Designing a nanobody against glycerol-3-phosphate cytidyltransferase

The chosen site on this bacterial enzyme, glycerol-3-phosphate cytidyltransferase, poses a mixed chemical problem. Acidic and basic side chains lie among nonpolar ones, across helices, strands and loops. A binder has to cover the nonpolar surface while compensating any polar groups that it cuts off from water.

Target sequence: MKKYRVGYTTGVFDMFHVGHLNILRKAKEQCDYLIVGVSTDELVREYKNKTPIIPFEERSEIVRSIDCVDKVIPQVNRDKYEAWKELKFDVMFVGDDWKGKPLFMKVEDDFRKVGVEVVYFPYTKDTSSTILREKLSVL

Starting nanobody sequence: QVQLQESGGGLVQAGGSLRLSCAVSGINSSKLDMYWYRQAPGKQRELVAIITSSDSIYYADSAKGRFTISRDNTKNTVYLQMDNLKPEDTAVYYCNATIGKASYWGQGTQVTVSS

All structures and binding effects here are model predictions, and experiments might show something different. Residues are numbered sequentially along each chain, without an antibody numbering scheme. CDR1, CDR2 and CDR3 are the nanobody's variable loops. Every replacement is made in the binder, and each candidate is compared with the parent, the best design so far.

1. Q: What does S54→W/K101→D, in CDR2 and CDR3, do to the starting design? A: It is expected to reduce affinity greatly, and the parent stays. In the parent, binder S54 hydrogen-bonds to target E86, while binder K101 hydrogen-bonds to the backbone of target R64, I66 and V69. The candidate has no reliable modelled pose. Aspartate cannot donate to backbone carbonyls as lysine can, and tryptophan is much bulkier than serine, so either replacement could be responsible.

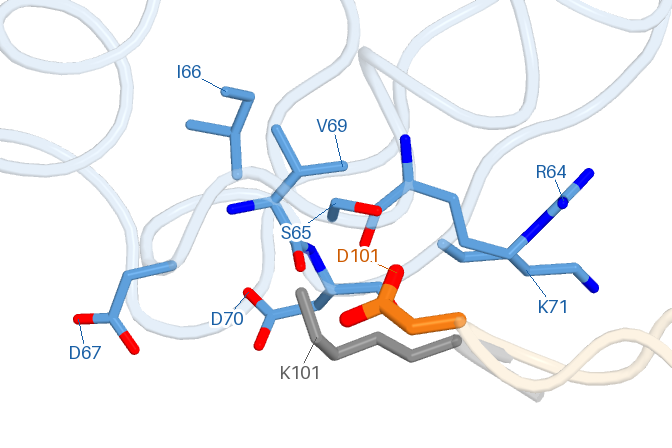
K101→D, with the candidate laid onto the parent's pose near target R64, I66, V69 and D70; the old side chain is gray, the new one orange and the target's residues blue. Here and below, any dashes link polar atoms that lie close in one sampled model; the text goes by what most predictions agree on, which may be fewer bonds.

2. Q: How does Y35→L in CDR1 fare? A: It ranks lower and is dropped. Binder Y35 rests against target F56 and P74, whereas leucine only grazes F56. A broad aromatic ring probably covers this nonpolar patch better than a smaller, branched side chain does.

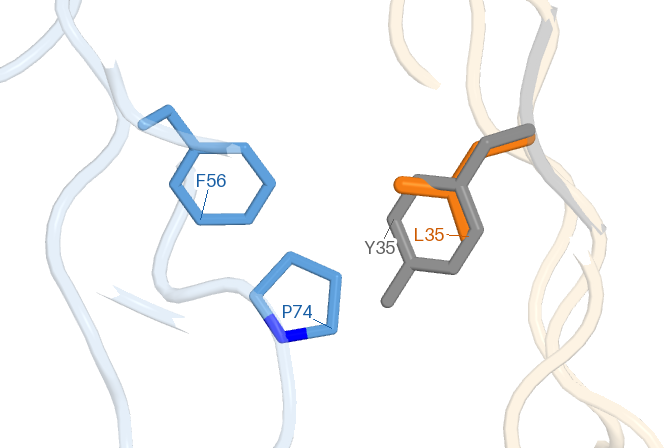
Y35→L beside target F56 and P74.

3. Q: What follows from I50→F/S56→T/G100→H/A102→L, spread over CDR2 and CDR3? A: Predicted binding is improved, and this candidate becomes the parent. Binder F50 keeps isoleucine's contact with target P74 and extends to V76. Binder T56 hydrogen-bonds to target E86, which serine hardly reached. Binder H100 lies against target Y33 and hydrogen-bonds to it, where glycine made only glancing contacts nearby. Binder L102, like alanine, just brushes target R64. Elsewhere, binder D33 gains a salt bridge to target K71, and contact with target F56 passes from binder Y35 to Y37. Added ring surface and hydrogen bonds plausibly help, but no single replacement can take the credit.

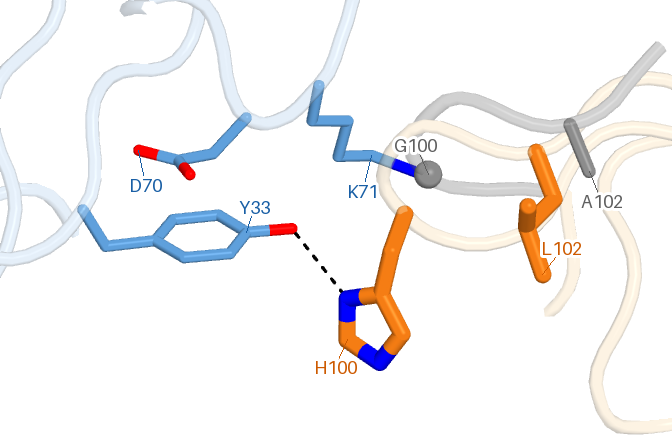
G100→H and A102→L, with target Y33, D70 and K71.

4. Q: What is the effect of D33→R/K101→R, in CDR1 and CDR3? A: The pair is predicted to destabilize the complex severely and is discarded. No dependable pose emerges. Arginine at binder position 33 would put a positive charge where aspartate paired with target K71. At position 101 the charge is preserved, but arginine's wide, flat tip may not fit where lysine bonds to the backbone of target I66 and V69. The two effects cannot be separated here.

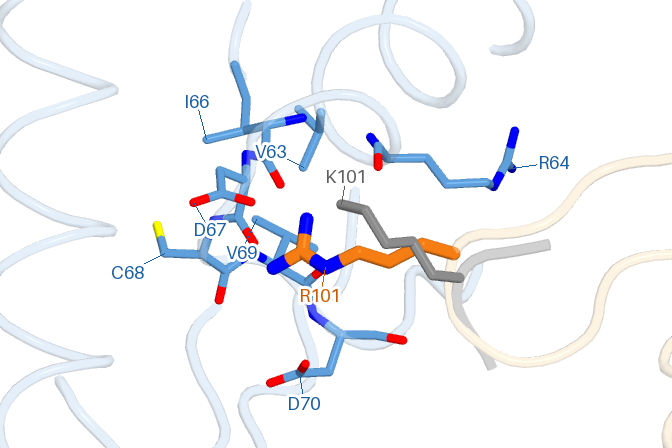
K101→R, laid onto the parent's pose near target R64, I66, V69 and D70.

5. Q: Where does S29→F in CDR1 rank? A: It ranks lower, so the binder keeps S29. Neither serine nor phenylalanine makes a lasting contact with the target, and the contacts therefore do not explain the result. An effect on the loop's own shape is possible.

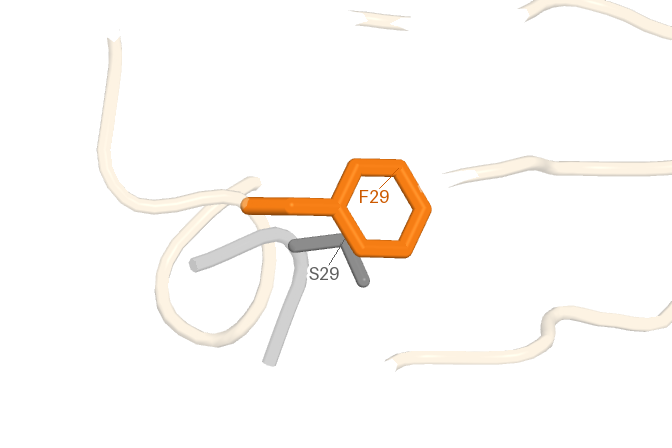
S29→F, with no target residue close enough to be drawn.

6. Q: What happens with S53→D in CDR2? A: Predicted binding is essentially unchanged, and the parent is retained. Serine has no persistent target contact, and aspartate brings a negative charge near the like charge of target E86. Any repulsion seems small, perhaps because water screens it.

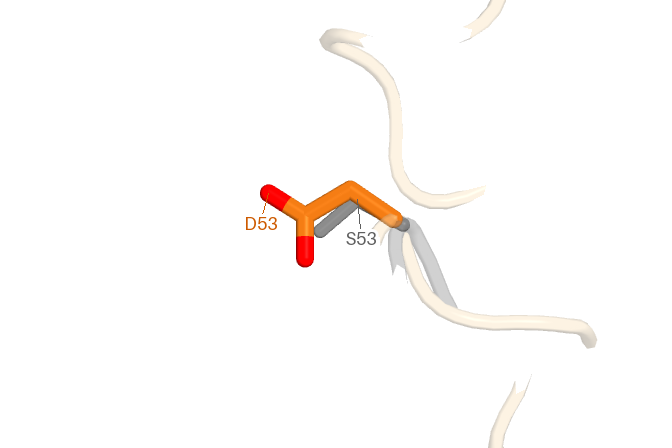
S53→D, with no target residue near enough to appear.

7. Q: And with S53→D/Y58→H, both in CDR2? A: This pair is expected to enhance affinity, and both replacements are carried forward. Binder D53 again sits near target E86. Binder H58 keeps tyrosine's contact with target V76 but gives up its hydrogen bond to E42. Since S53→D alone made no difference, the histidine is the likelier source of the gain, although it is not tested alone. The contacts do not reveal why it would help.

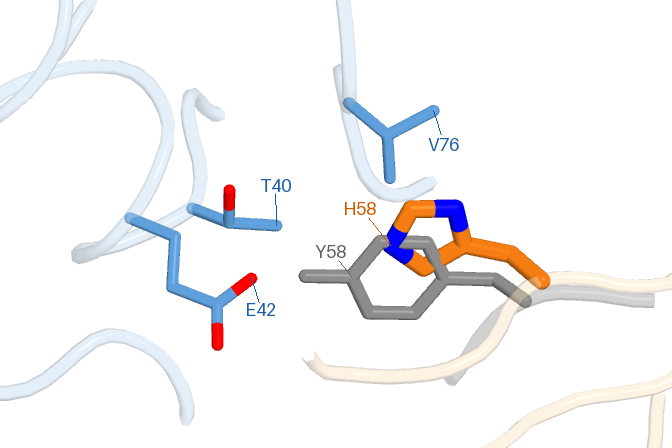
Y58→H among target T40, E42 and V76.

8. Q: How does T98→D in CDR3 affect the complex? A: Predicted binding is sharply reduced, and the replacement is not kept. Threonine only skims target R64, while aspartate presses against it and forms a salt bridge. However, binder H100 loses both its hydrogen bond and its packing with target Y33, and binder K101 loses its backbone-to-backbone hydrogen bond with target D70. The new ion pair may pull CDR3 out of position, costing more than it supplies.

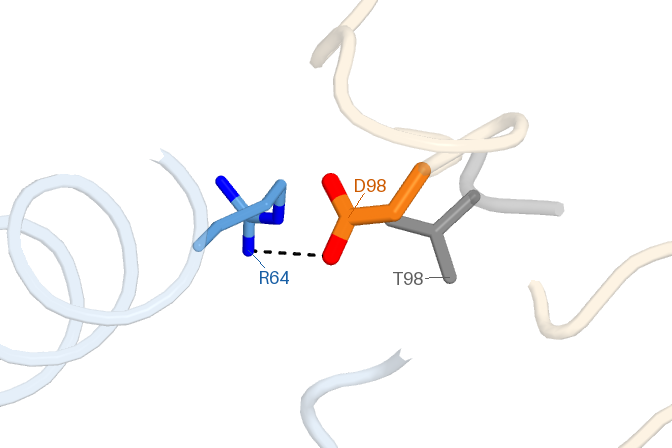
T98→D next to target R64.

9. Q: What comes of F50→I/S54→Y in CDR2? A: The candidate ranks lower, leaving the parent in place. Binder I50 touches target P74 but no longer V76, and binder Y54 leans on target E86 without serine's hydrogen bond. The surrounding contacts shift too. Target K71 pairs with binder D53 instead of D33, and target F56 meets binder Y35 instead of Y37. Binder H58 gains contact with target T40, while binder Q44 leaves target P55. These exchanges apparently fail to make up for the losses, but neither replacement is isolated.

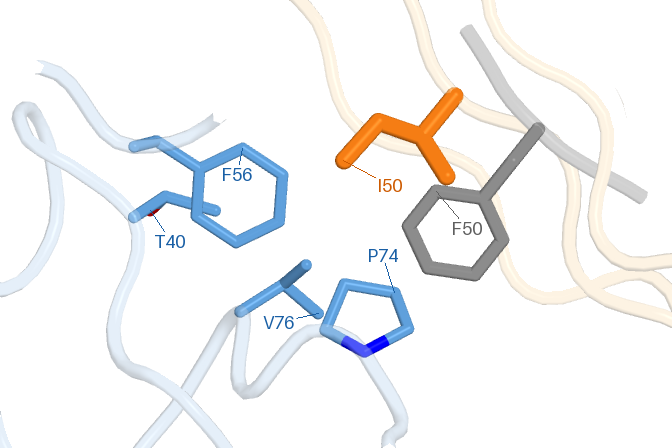
F50→I with target T40, F56, P74 and V76.

10. Q: What does D33→Y/Y35→W/T98→V/K101→G, across CDR1 and CDR3, produce? A: A large loss of affinity is expected, and none of these is adopted. The model cannot place the binder with confidence. The candidate removes the charge that pairs with target K71 and the lysine side chain that bonds to the backbone of target I66 and V69. It also enlarges the ring beside target P74 and removes a hydroxyl near target R64. The lost polar contacts are plausible causes, though the blame cannot be divided.

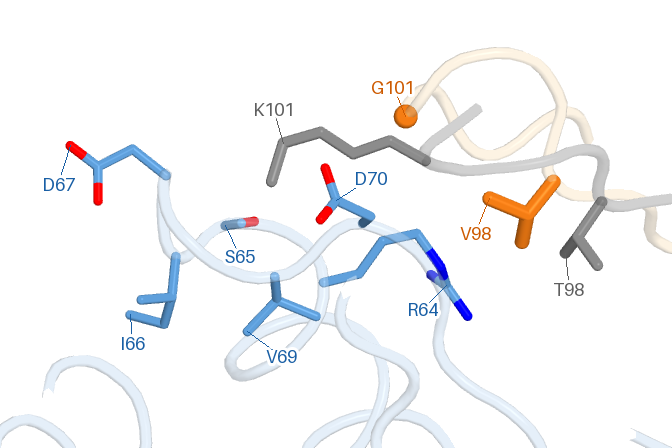
K101→G and T98→V, laid onto the parent's pose near target R64, I66, V69 and D70.

11. Q: How does N28→I/S29→F/F50→I/H100→G, involving all three loops, compare? A: Predicted binding is reduced, so the parent stands. Binder positions 28 and 29 make no stable target contact before or after. Binder I50 meets target F56 and P74 but loses V76, and binder G100 forfeits the hydrogen bond and ring contact with target Y33. Binder D33 loses target K71, Y37 loses F56, and Y35 moves from P74 to F56, while binder H58 gains target T40 and a hydrogen bond to E42. The result fits useful roles for binder F50 and H100, but S29→F already ranked lower alone and may contribute.

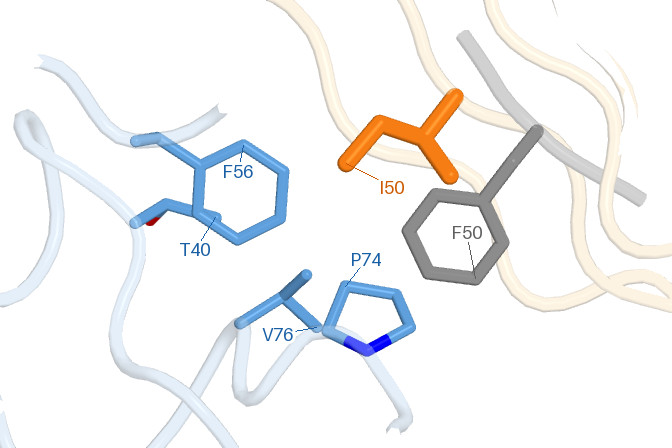
F50→I in this candidate, with target T40, F56, P74 and V76.

12. Q: What is the outcome of D33→Y/T98→R, in CDR1 and CDR3? A: The candidate ranks far lower and is set aside. The binder's new tyrosine lies against target K71 and I73 and hydrogen-bonds to E86, but the salt bridge to K71 is gone. Binder R98 forms a salt bridge with target E57, at the price of approaching the positive R64, and binder Y37 gains a hydrogen bond to E57. The lost ion pair, the repulsion or both may outweigh these additions.

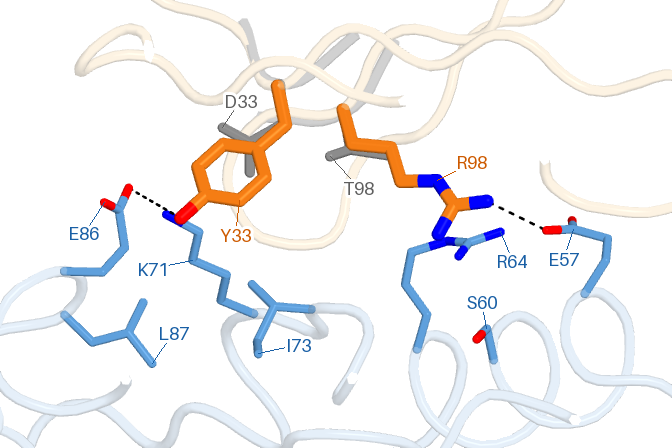
D33→Y and T98→R, with target E57, R64, K71, I73 and E86.

13. Q: What does T52→Y in CDR2 do? A: It is predicted to stabilize the complex and gives the new parent. Threonine's hydrogen bond to target E86 is exchanged for tyrosine's packing against I73 and E86. Binder L47 also gains contact with target P74, and binder K101 with target D70. The ring probably covers nonpolar surface that threonine could not reach, while binder S54 and T56 still supply hydrogen bonds to the glutamate.

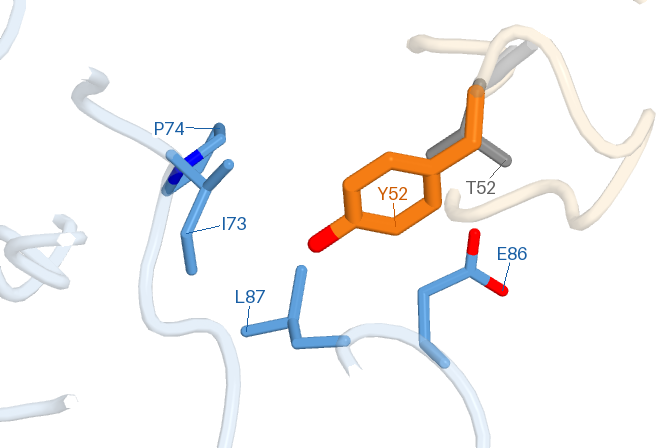
T52→Y beside target I73, P74, E86 and L87.

14. Q: How does Y35→R/Y52→A, in CDR1 and CDR2, turn out? A: Expected affinity falls steeply, and both tyrosines stay. No trustworthy pose is found. In the parent, binder Y35 covers target P74, and binder Y52 covers target I73 and E86. Arginine would bring a charge to a nonpolar patch, and alanine is too short to replace a ring, so both may contribute.

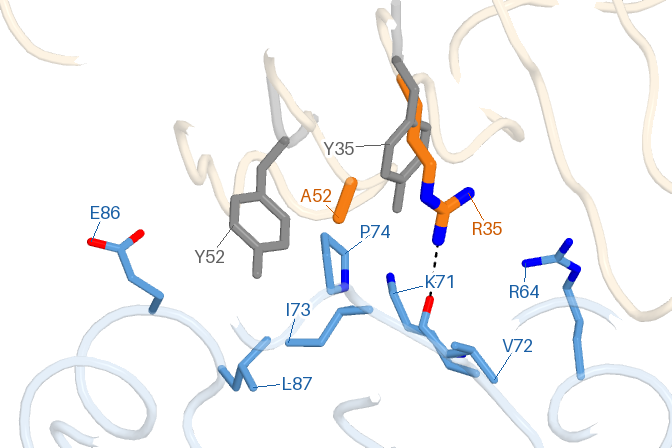
Y35→R and Y52→A, with target K71, I73, P74 and E86.

15. Q: What results from T56→H in CDR2? A: It is predicted to destabilize the complex strongly, and threonine is kept. Histidine touches target E86 but does not reproduce threonine's hydrogen bond, and binder S54 loses its bond to E86 as well. The larger ring probably disturbs the arrangement that lets the small hydroxyl groups share this carboxylate.

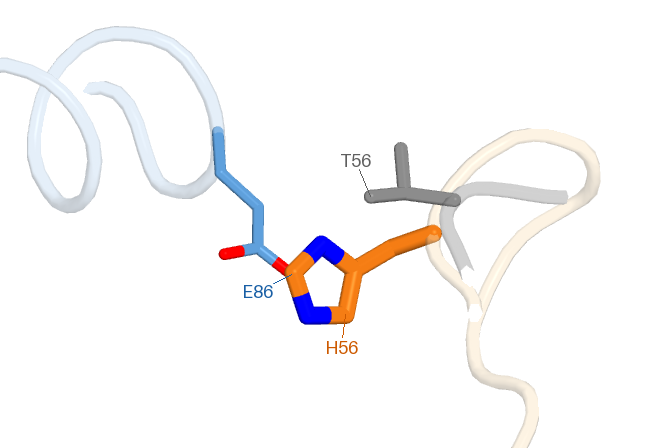
T56→H next to target E86.

The best design overall is candidate 13, which carries I50→F/T52→Y/S53→D/S56→T/Y58→H/G100→H/A102→L. It ranks far higher than the starting nanobody, and its interface is modelled with confidence.

Final nanobody sequence: QVQLQESGGGLVQAGGSLRLSCAVSGINSSKLDMYWYRQAPGKQRELVAFIYDSDTIHYADSAKGRFTISRDNTKNTVYLQMDNLKPEDTAVYYCNATIHKLSYWGQGTQVTVSS

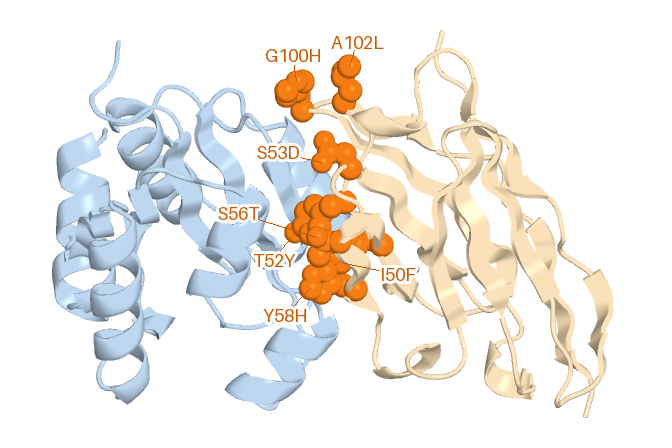
The whole final complex, with the target pale blue, the binder pale orange and side chains that differ from the start shown as orange spheres.

On the target's nonpolar surface of F56, I73, P74 and V76, the predictions favor rings: binder Y35, F50, Y52 and H58. Framework residues extend the interface, with binder Y37 and L47 against target F56, and Y37 and W105 against target E57.

At the polar positions, they favor small hydroxyl side chains at binder 54 and 56 for target E86, aspartate at 33 for target K71, and histidine at 100 for target Y33. Binder K101 appears to anchor CDR3 to the backbone of target R64, I66, V69 and D70. Every candidate replacing it loses a reliable pose, though each also carries other replacements.

The predictions argue against leucine at binder position 35, phenylalanine at 29, bulky side chains at 54 or 56, and a charge at 98, with the evidence for 54 and for a positive charge at 98 coming only from combined replacements. On this target, a new salt bridge can come with weaker predicted binding when established contacts are lost along the way.